# A nanobody at an acidic helix tip of RNA polymerase

A glutamate stood where a loop turned into a helix, with an aspartate next to it and a leucine-rich helical face nearby. This site belonged to an RNA polymerase sequence from the Bacillus cereus group, possibly a single domain, and the binder was a 125-residue nanobody. All structures and binding outcomes came from computation, and none was measured.

Target sequence: MRNVEELKGKSIEELNMPKGTIMLLQQNNVHTLYDLLQKTEDDFMQMVGVPQRRDTEGVHIVKRYFGRKELHLTLLEIEKYKVEYNIQ

Starting nanobody: QVQLVESGGGSVQAGGSLRLSCAASGSISSIRRLGWFRQAPGKEREGVAALLIKYGLTYYADSVKGRFTVSLDNAKNTVYLQMNSLKPEDTALYYCAASRSRISLLIRPSLVDYWGQGTQVTVSA

Modelled complex:
Amino acid sequence: MRNVEELKGKSIEELNMPKGTIMLLQQNNVHTLYDLLQKTEDDFMQMVGVPQRRDTEGVHIVKRYFGRKELHLTLLEIEKYKVEYNIQ
Amino acid sequence: QVQLVESGGGSVQAGGSLRLSCAASGSISSIRRLGWFRQAPGKEREGVAALLIKYGLTYYADSVKGRFTVSLDNAKNTVYLQMNSLKPEDTALYYCAASRSRISLLIRPSLVDYWGQGTQVTVSA
């Protein structure tokens, strides 16, 4: 039987989602699949992030947010892992 | 407690349309998901369409994408399923479903907190 403890060792980089969305989650202290499953839709929709500095030419600070597209993709991934790990 | 009452089922020929309605009543403020499941004879109940009420997201099973549309009339607390281009394989009992879940899509029966009694849809060739 699979164990929810295994999810603490699985990085959210395994998610089938755009890199920018994964980085936004990481900036909001979501690093493992276990962390991901502790969030609600409201938690996700309140997340805000900033891009990293890219080079010495200048800083482009674009305030990022978790939108409805990102929420949909995230919820689909959550359902996949809940089924795989027999989580309710 | 929440009550769900379906209506709009019936018989149509393949290629036809039907619109199902589900009126929700009772303690509905905690409901975050509304949707539709169906069960054909000898098969397990499966998710057909779901609405994430707060953020207005919809989910559809692959077998119905492009043909079915779920919608909500907040003023009437009524969720609809518009079913177009119906096929014989859409024949099933259709159930309205509600969930308090703040994280799950309403695609697995185990996530449903409240069920309607079901309404029959029959599509003949």

Numbering ran sequentially along each chain, with no antibody scheme. The glutamate and aspartate were the target's E41 and D42. Every edit was made to the nanobody, and each design was compared with the working design, the best one so far.

## The surface beside the target's T40

Checked in silico, I103T in CDR3 looked like an upgrade in binding. The isoleucine had rested against the target's T40, F44, L75 and I78. Of these, threonine kept only T40, but it hydrogen-bonded to the target's K82 through both backbone and side chain. The binder's S104 and L105 lost their contacts with the target's E79. A small polar residue apparently suited this spot near a lysine, and I103T entered the working design.

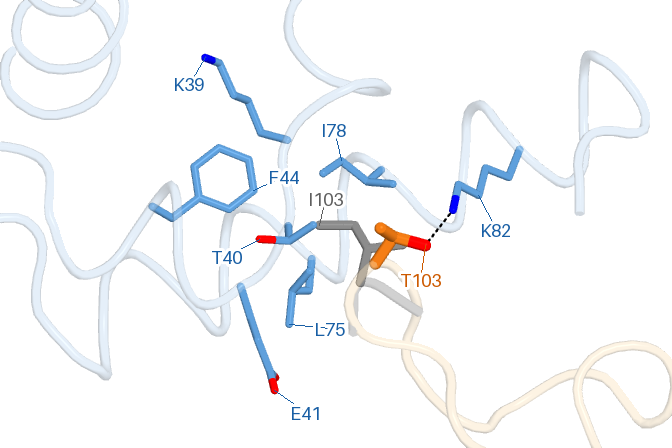
I103T near the target's T40, F44, L75, I78 and K82, with the old side chain in gray, the new one in orange and target residues in blue. These views use one predicted model apiece and draw its polar contacts as dashes; the text follows the consensus of the predictions, so the two can differ.

## The acidic pair and its surroundings

With Y55E/Y59W in CDR2, modelled binding moved sharply downward. The binder's Y55 had lain against the target's E41, M45 and L71 while hydrogen-bonding to D42, and Y59 had touched the target's L76. The variant could not be placed reliably. A carboxylate beside two acidic residues was a plausible cause, although the bulky tryptophan may have contributed.

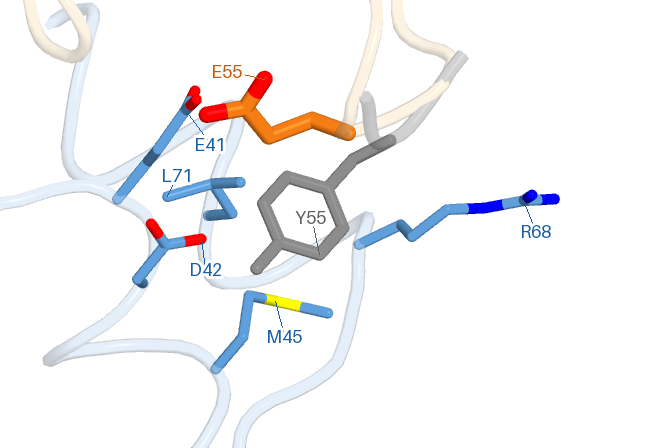
Y55E laid onto the earlier pose, near the target's E41, D42, M45 and L71.

G56S/L105I/S110L was predicted to be on par with the working design. In CDR2, S56 formed a backbone hydrogen bond to the target's R68. In CDR3, I105 added the target's E79 to the leucine's contacts with L75 and L76, while L110 gave up the serine's hydrogen bond to the target's Q88. Gains and losses may have cancelled, and the edits were not kept.

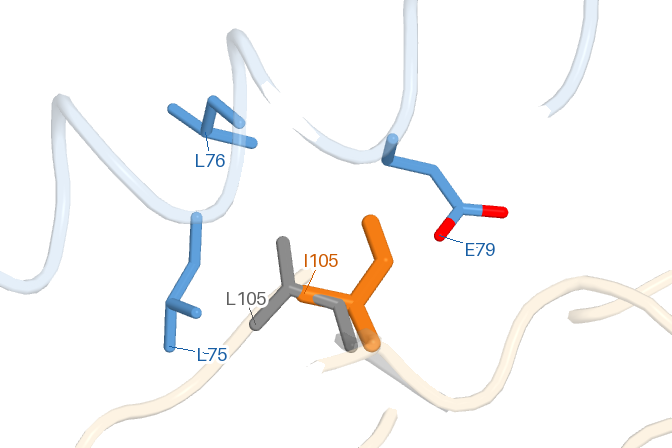
L105I beside the target's L75, L76 and E79.

The R33K/Y55L variant's predicted grip was far looser than before, and no dependable pose emerged. In CDR1, R33 had formed a salt bridge with the target's E41, which lysine could in principle preserve. Leucine at 55 offered neither the ring nor the hydroxyl that had engaged the target, making it the likelier culprit.

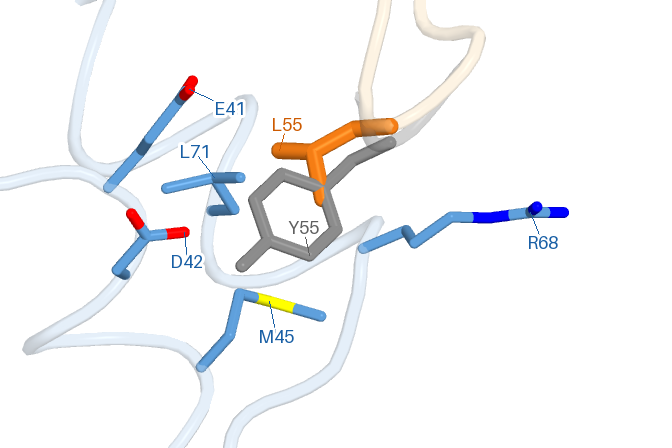
Y55L laid onto the earlier pose, near the target's E41, D42, M45 and L71.

On evaluation, Y55F/L111F seemed to hurt predicted binding badly. F55 still met the target's E41, M45 and L71 and made a backbone hydrogen bond to R68, but the bond to D42 went with the hydroxyl. In CDR3, F111 touched the target's E79 as well as Q88, and the binder's Y59, S104 and R108 each lost an interaction. The result suggested that the tyrosine hydroxyl mattered, though the second edit prevented a firm attribution.

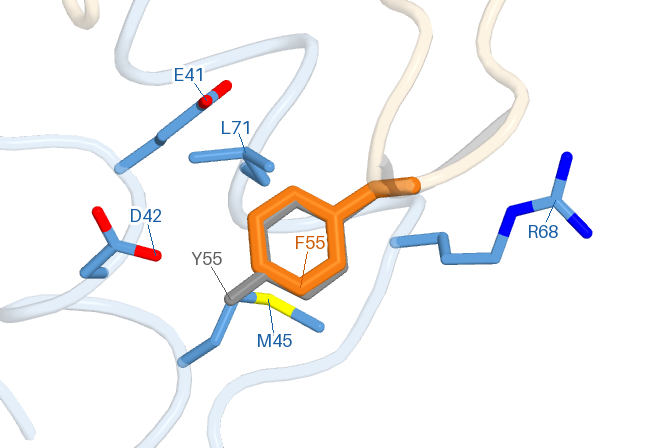
Y55F among the target's E41, D42, M45, R68 and L71.

R33K/L111E gave a binder predicted to be looser than the working design. K33 preserved the salt bridge with the target's E41. Position 111, however, exchanged a contact with the target's Q88 for a negative charge close to E79, and the binder's S104 and I107 lost their holds on the target's K82 and E79, respectively. Repulsion between the glutamates was the readiest explanation.

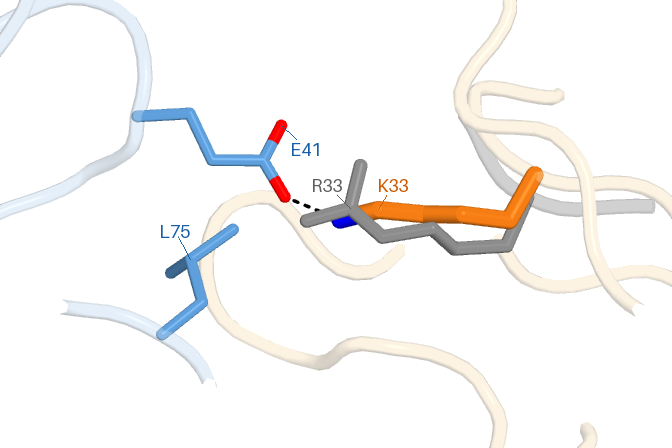
R33K near the target's E41 and L75.

In silico, R33Y/R102F looked like a severe downgrade, with no trustworthy pose. The binder's R33 had paired with the target's E41, while R102 in CDR3 had lain against the target's T40 and bonded backbone to backbone with E41. Replacing both arginines with aromatic rings removed positive charge beside the acidic pair and may also have crowded it.

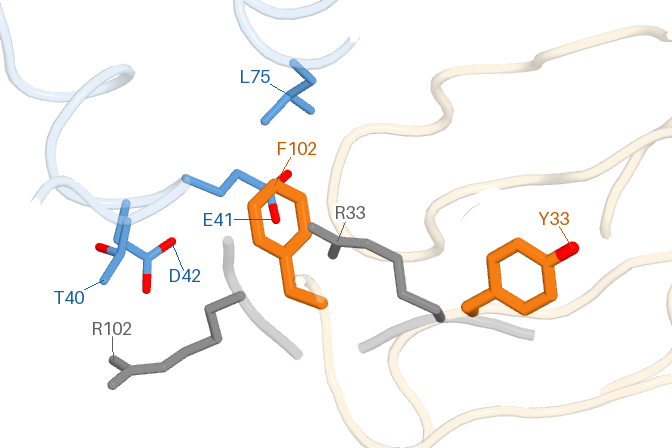
R102F and R33Y near the target's T40, E41 and D42.

## The leucine face and its flanks

According to the model, binding moved upward with Y59F/L105I/I107L. Tyrosine at 59 had touched only the target's L76, whereas phenylalanine spread across H72, L75 and L76. I105 met the target's L75 and E79, and L107 lost the isoleucine's contact with E79. The backbones of the binder's G56 and T58 gained hydrogen bonds to the target's R68 and H72, respectively. Shedding the hydroxyl may have let CDR2 settle against this largely nonpolar face. All three edits joined the working design.

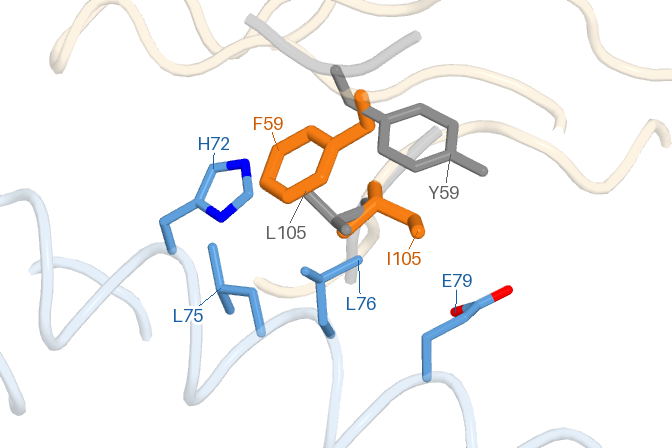
L105I and Y59F against the target's H72, L75, L76 and E79.

T103R/I105M was computed to bind more loosely than the working design. R103 only grazed the target's L37, Q38, T40, E41 and K82, losing the threonine's hydrogen bond to K82. M105 added the target's L76 to its contacts, and the binder's R108 gained some too. A long cation probably fitted poorly beside the lysine, though the flexible methionine could have shared the blame.

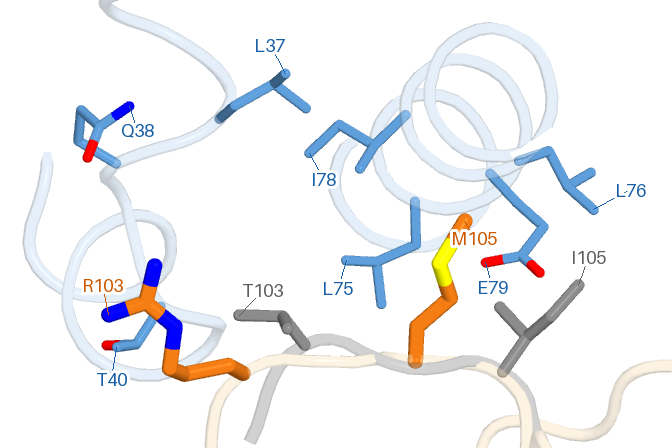
T103R and I105M near the target's L37, Q38, T40, L75, L76 and E79.

The modelled grip of L52F/S110D was looser than before. In CDR2, L52 had leaned on the target's E41, but phenylalanine touched L75 instead. D110 lost the serine's hydrogen bond to the target's Q88 and scarcely reached that residue. Either the ring's altered packing or the added negative charge could have been responsible.

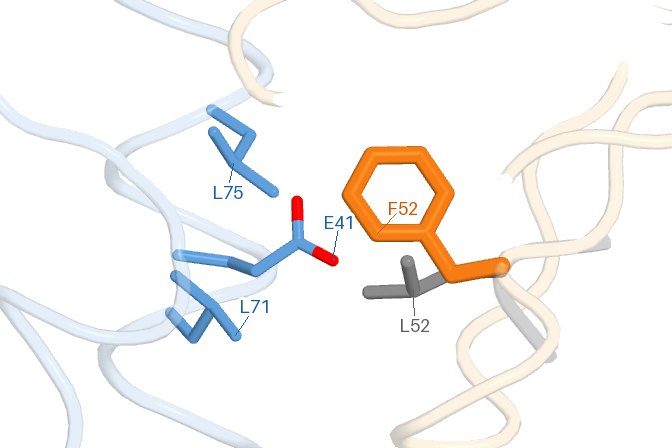
L52F near the target's E41, L71 and L75.

## The charged edges

K54R/R108H seemed to hurt predicted binding. In CDR2, R54 maintained the lysine's salt bridge with the target's D42. In CDR3, H108 still touched the target's V83 but lost the arginine's salt bridge with E79 and its hydrogen bond to the I87 backbone. The binder's S104 and I105 gained hydrogen bonds, while G56 and S110 lost theirs. The shorter, mostly neutral histidine was the likelier cause.

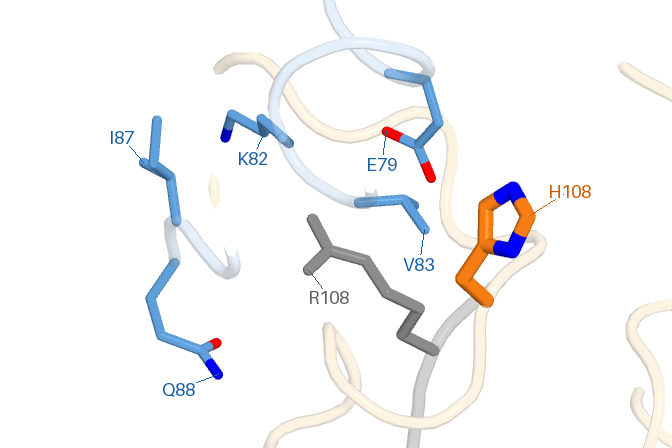
R108H near the target's E79, K82, V83, I87 and Q88.

R32P/K54F/L57I yielded a binder predicted to be about as tight as the working design. The binder's R32 had formed salt bridges with the target's E41 and D42, and K54 with D42, yet their replacements merely brushed E41. I57 preserved the leucine's contacts with the target's R68, L71 and H72. Those salt bridges thus appeared dispensable, perhaps because water competed for them, or because a new backbone bond from the binder's T103 to the target's K82 compensated. The edits were not carried forward.

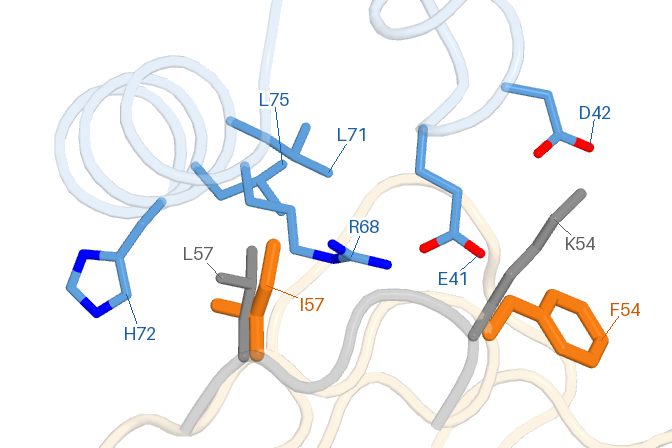
L57I and K54F near the target's E41, D42, R68, L71 and H72.

## The CDR2 footprint and neighbouring CDR3 contacts

Tested in silico, F59Y/I105F looked like a downgrade. The restored tyrosine withdrew from the target's H72 and L75, keeping only L76. F105 covered all of these but left the target's E79. A ring supplied from CDR3 apparently could not stand in for phenylalanine at 59.

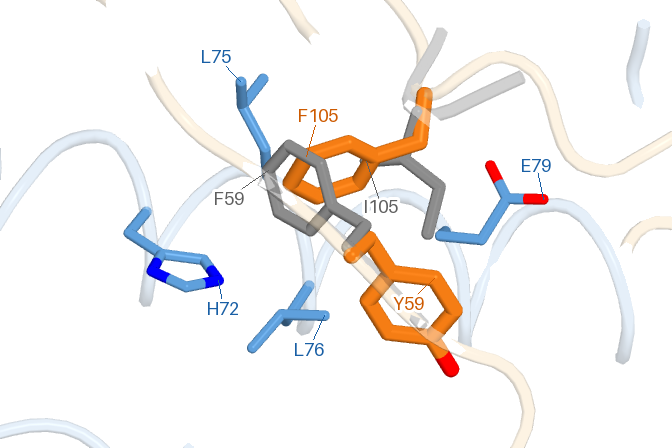
I105F and F59Y beside the target's H72, L75, L76 and E79.

Modelled binding also moved downward with F59P/R108S. Proline kept the target's H72 but lost L75 and L76. S108 hydrogen-bonded to the target's E79, as did several CDR3 neighbours, but gave up the arginine's salt bridge and its reach to V83 and I87. The binder's R32 lost its salt bridges and T58 its backbone bond. Extra hydrogen bonds seemed insufficient to offset these losses.

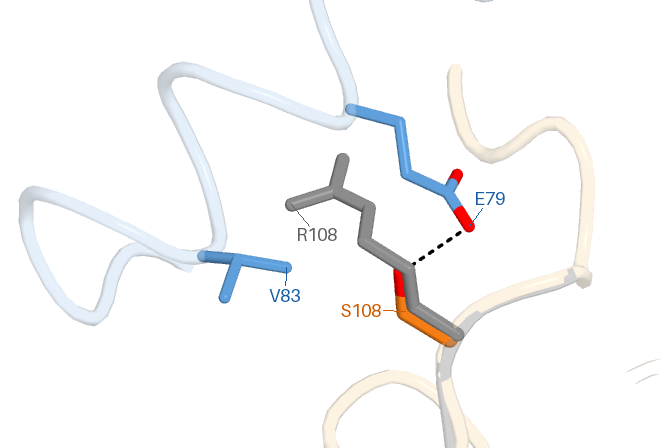
R108S near the target's E79 and V83, with the old binder laid onto the new pose.

L52Y alone was predicted to bind far more loosely than the working design. Tyrosine touched the target's E41 just as leucine had, but the binder's R102 and T103 both left the target's T40, and R32 lost its salt bridge with D42. The larger side chain probably displaced neighbouring loops. Together with the earlier phenylalanine design, this suggested little room for a ring at 52.

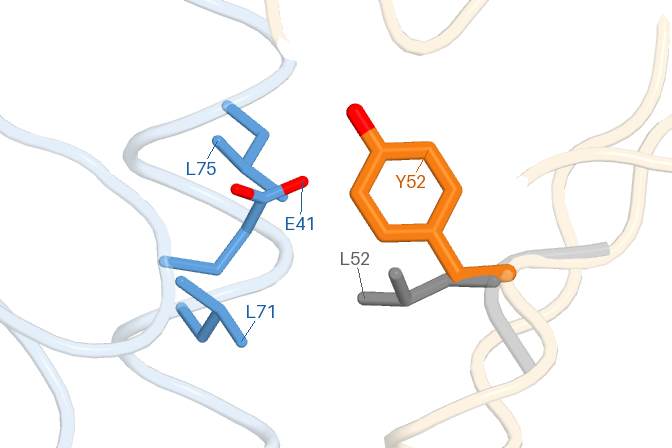
L52Y near the target's E41, L71 and L75.

With F59Y/I105L, the predicted grip was looser than before. Y59 met the target's H72 and L76 but lost L75, while L105 added L76 to its contacts with L75 and E79. This design reversed two of the three edits adopted together, so I107L alone seemed not to explain their benefit. Since L105I had also appeared in a neutral design, F59 was the likelier contributor, though it was never isolated.

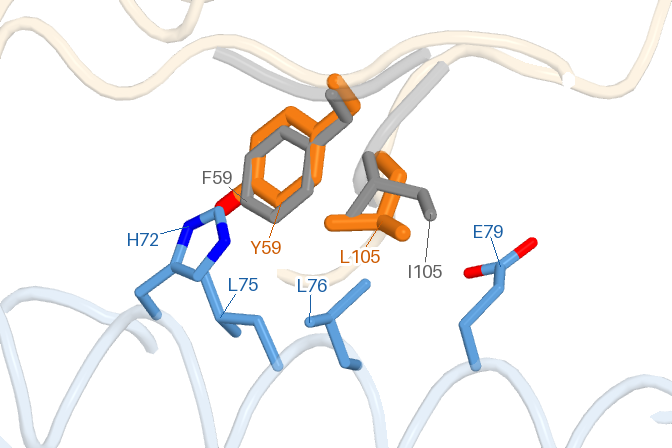
I105L and F59Y beside the target's H72, L75, L76 and E79.

## The loops around the rim

R33K/L111S seemed to help predicted binding. K33 retained the salt bridge with the target's E41, while S111 gave up the leucine's contact with Q88 and made no lasting one of its own. The contacts did not explain the gain. The contrast with R33K/L111E fitted the idea that negative charge at 111 had been the problem there, although the backgrounds differed. Both edits entered the working design.

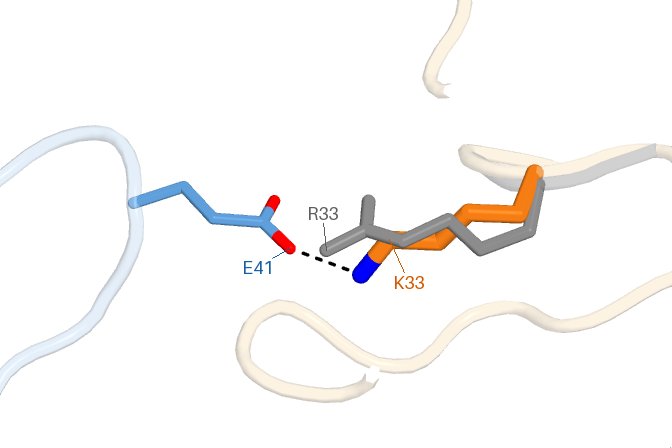
R33K beside the target's E41.

R32F/L57F produced a binder predicted to be much looser than the working design, and its pose could not be established. R32 had paired with the target's E41 and D42, and L57 had nestled against the target's R68, L71 and H72. Because proline at 32 and isoleucine at 57 had been tolerated together, added bulk at one or both positions was a likelier cause than lost charge.

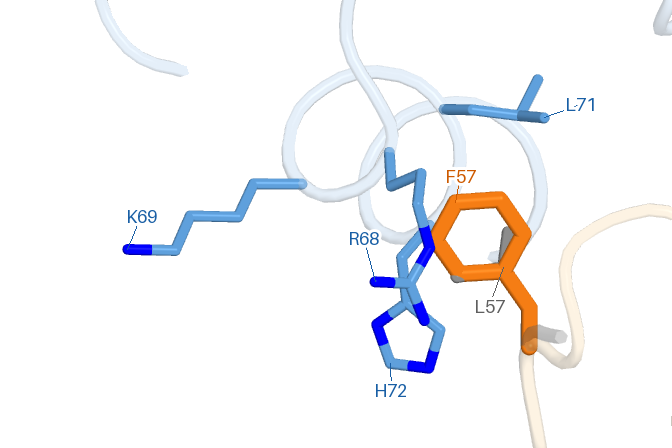
L57F laid onto the earlier pose, near the target's R68, K69, L71 and H72.

## The interface as a whole

The best design carried R33K/Y59F/I103T/L105I/I107L/L111S. It was predicted to bind far better than the starting nanobody, with a confidently modelled interface.

Final nanobody: QVQLVESGGGSVQAGGSLRLSCAASGSISSIRKLGWFRQAPGKEREGVAALLIKYGLTFYADSVKGRFTVSLDNAKNTVYLQMNSLKPEDTALYYCAASRSRTSILLRPSSVDYWGQGTQVTVSA

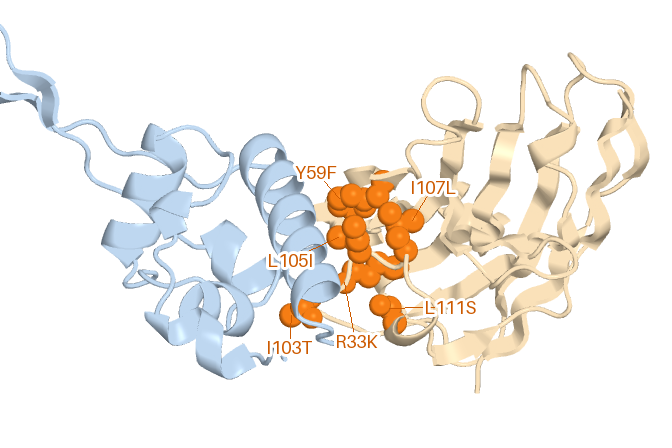
The final complex, with the target in pale blue, the binder in pale orange and side chains that differ from the start as orange spheres.

At the target's E41 and D42, the predictions favored a positive side chain at binder position 33, a compact leucine at 52 and a tyrosine at 55, whose ring also reached the target's M45 and L71. The binder's charges at 32 and 54 appeared less important. Along the target's R68, L71, H72, L75 and L76, they favored a branched aliphatic residue at binder position 57 and phenylalanine at 59, with isoleucine at 105 spanning the target's L75 and E79. Beside the target's T40, they favored a small polar residue at binder position 103, with R102 left in place. Arginine at binder position 108 supplied the charge and length to reach the target's E79, V83 and I87.

The clearest thing to avoid was tyrosine at binder position 52. Evidence from combined edits also argued against rings at 52 or 57 more generally, replacing the binder's Y55, shortening R108, placing a long cation at 103, and bringing negative charge near the target's E41, D42 or E79.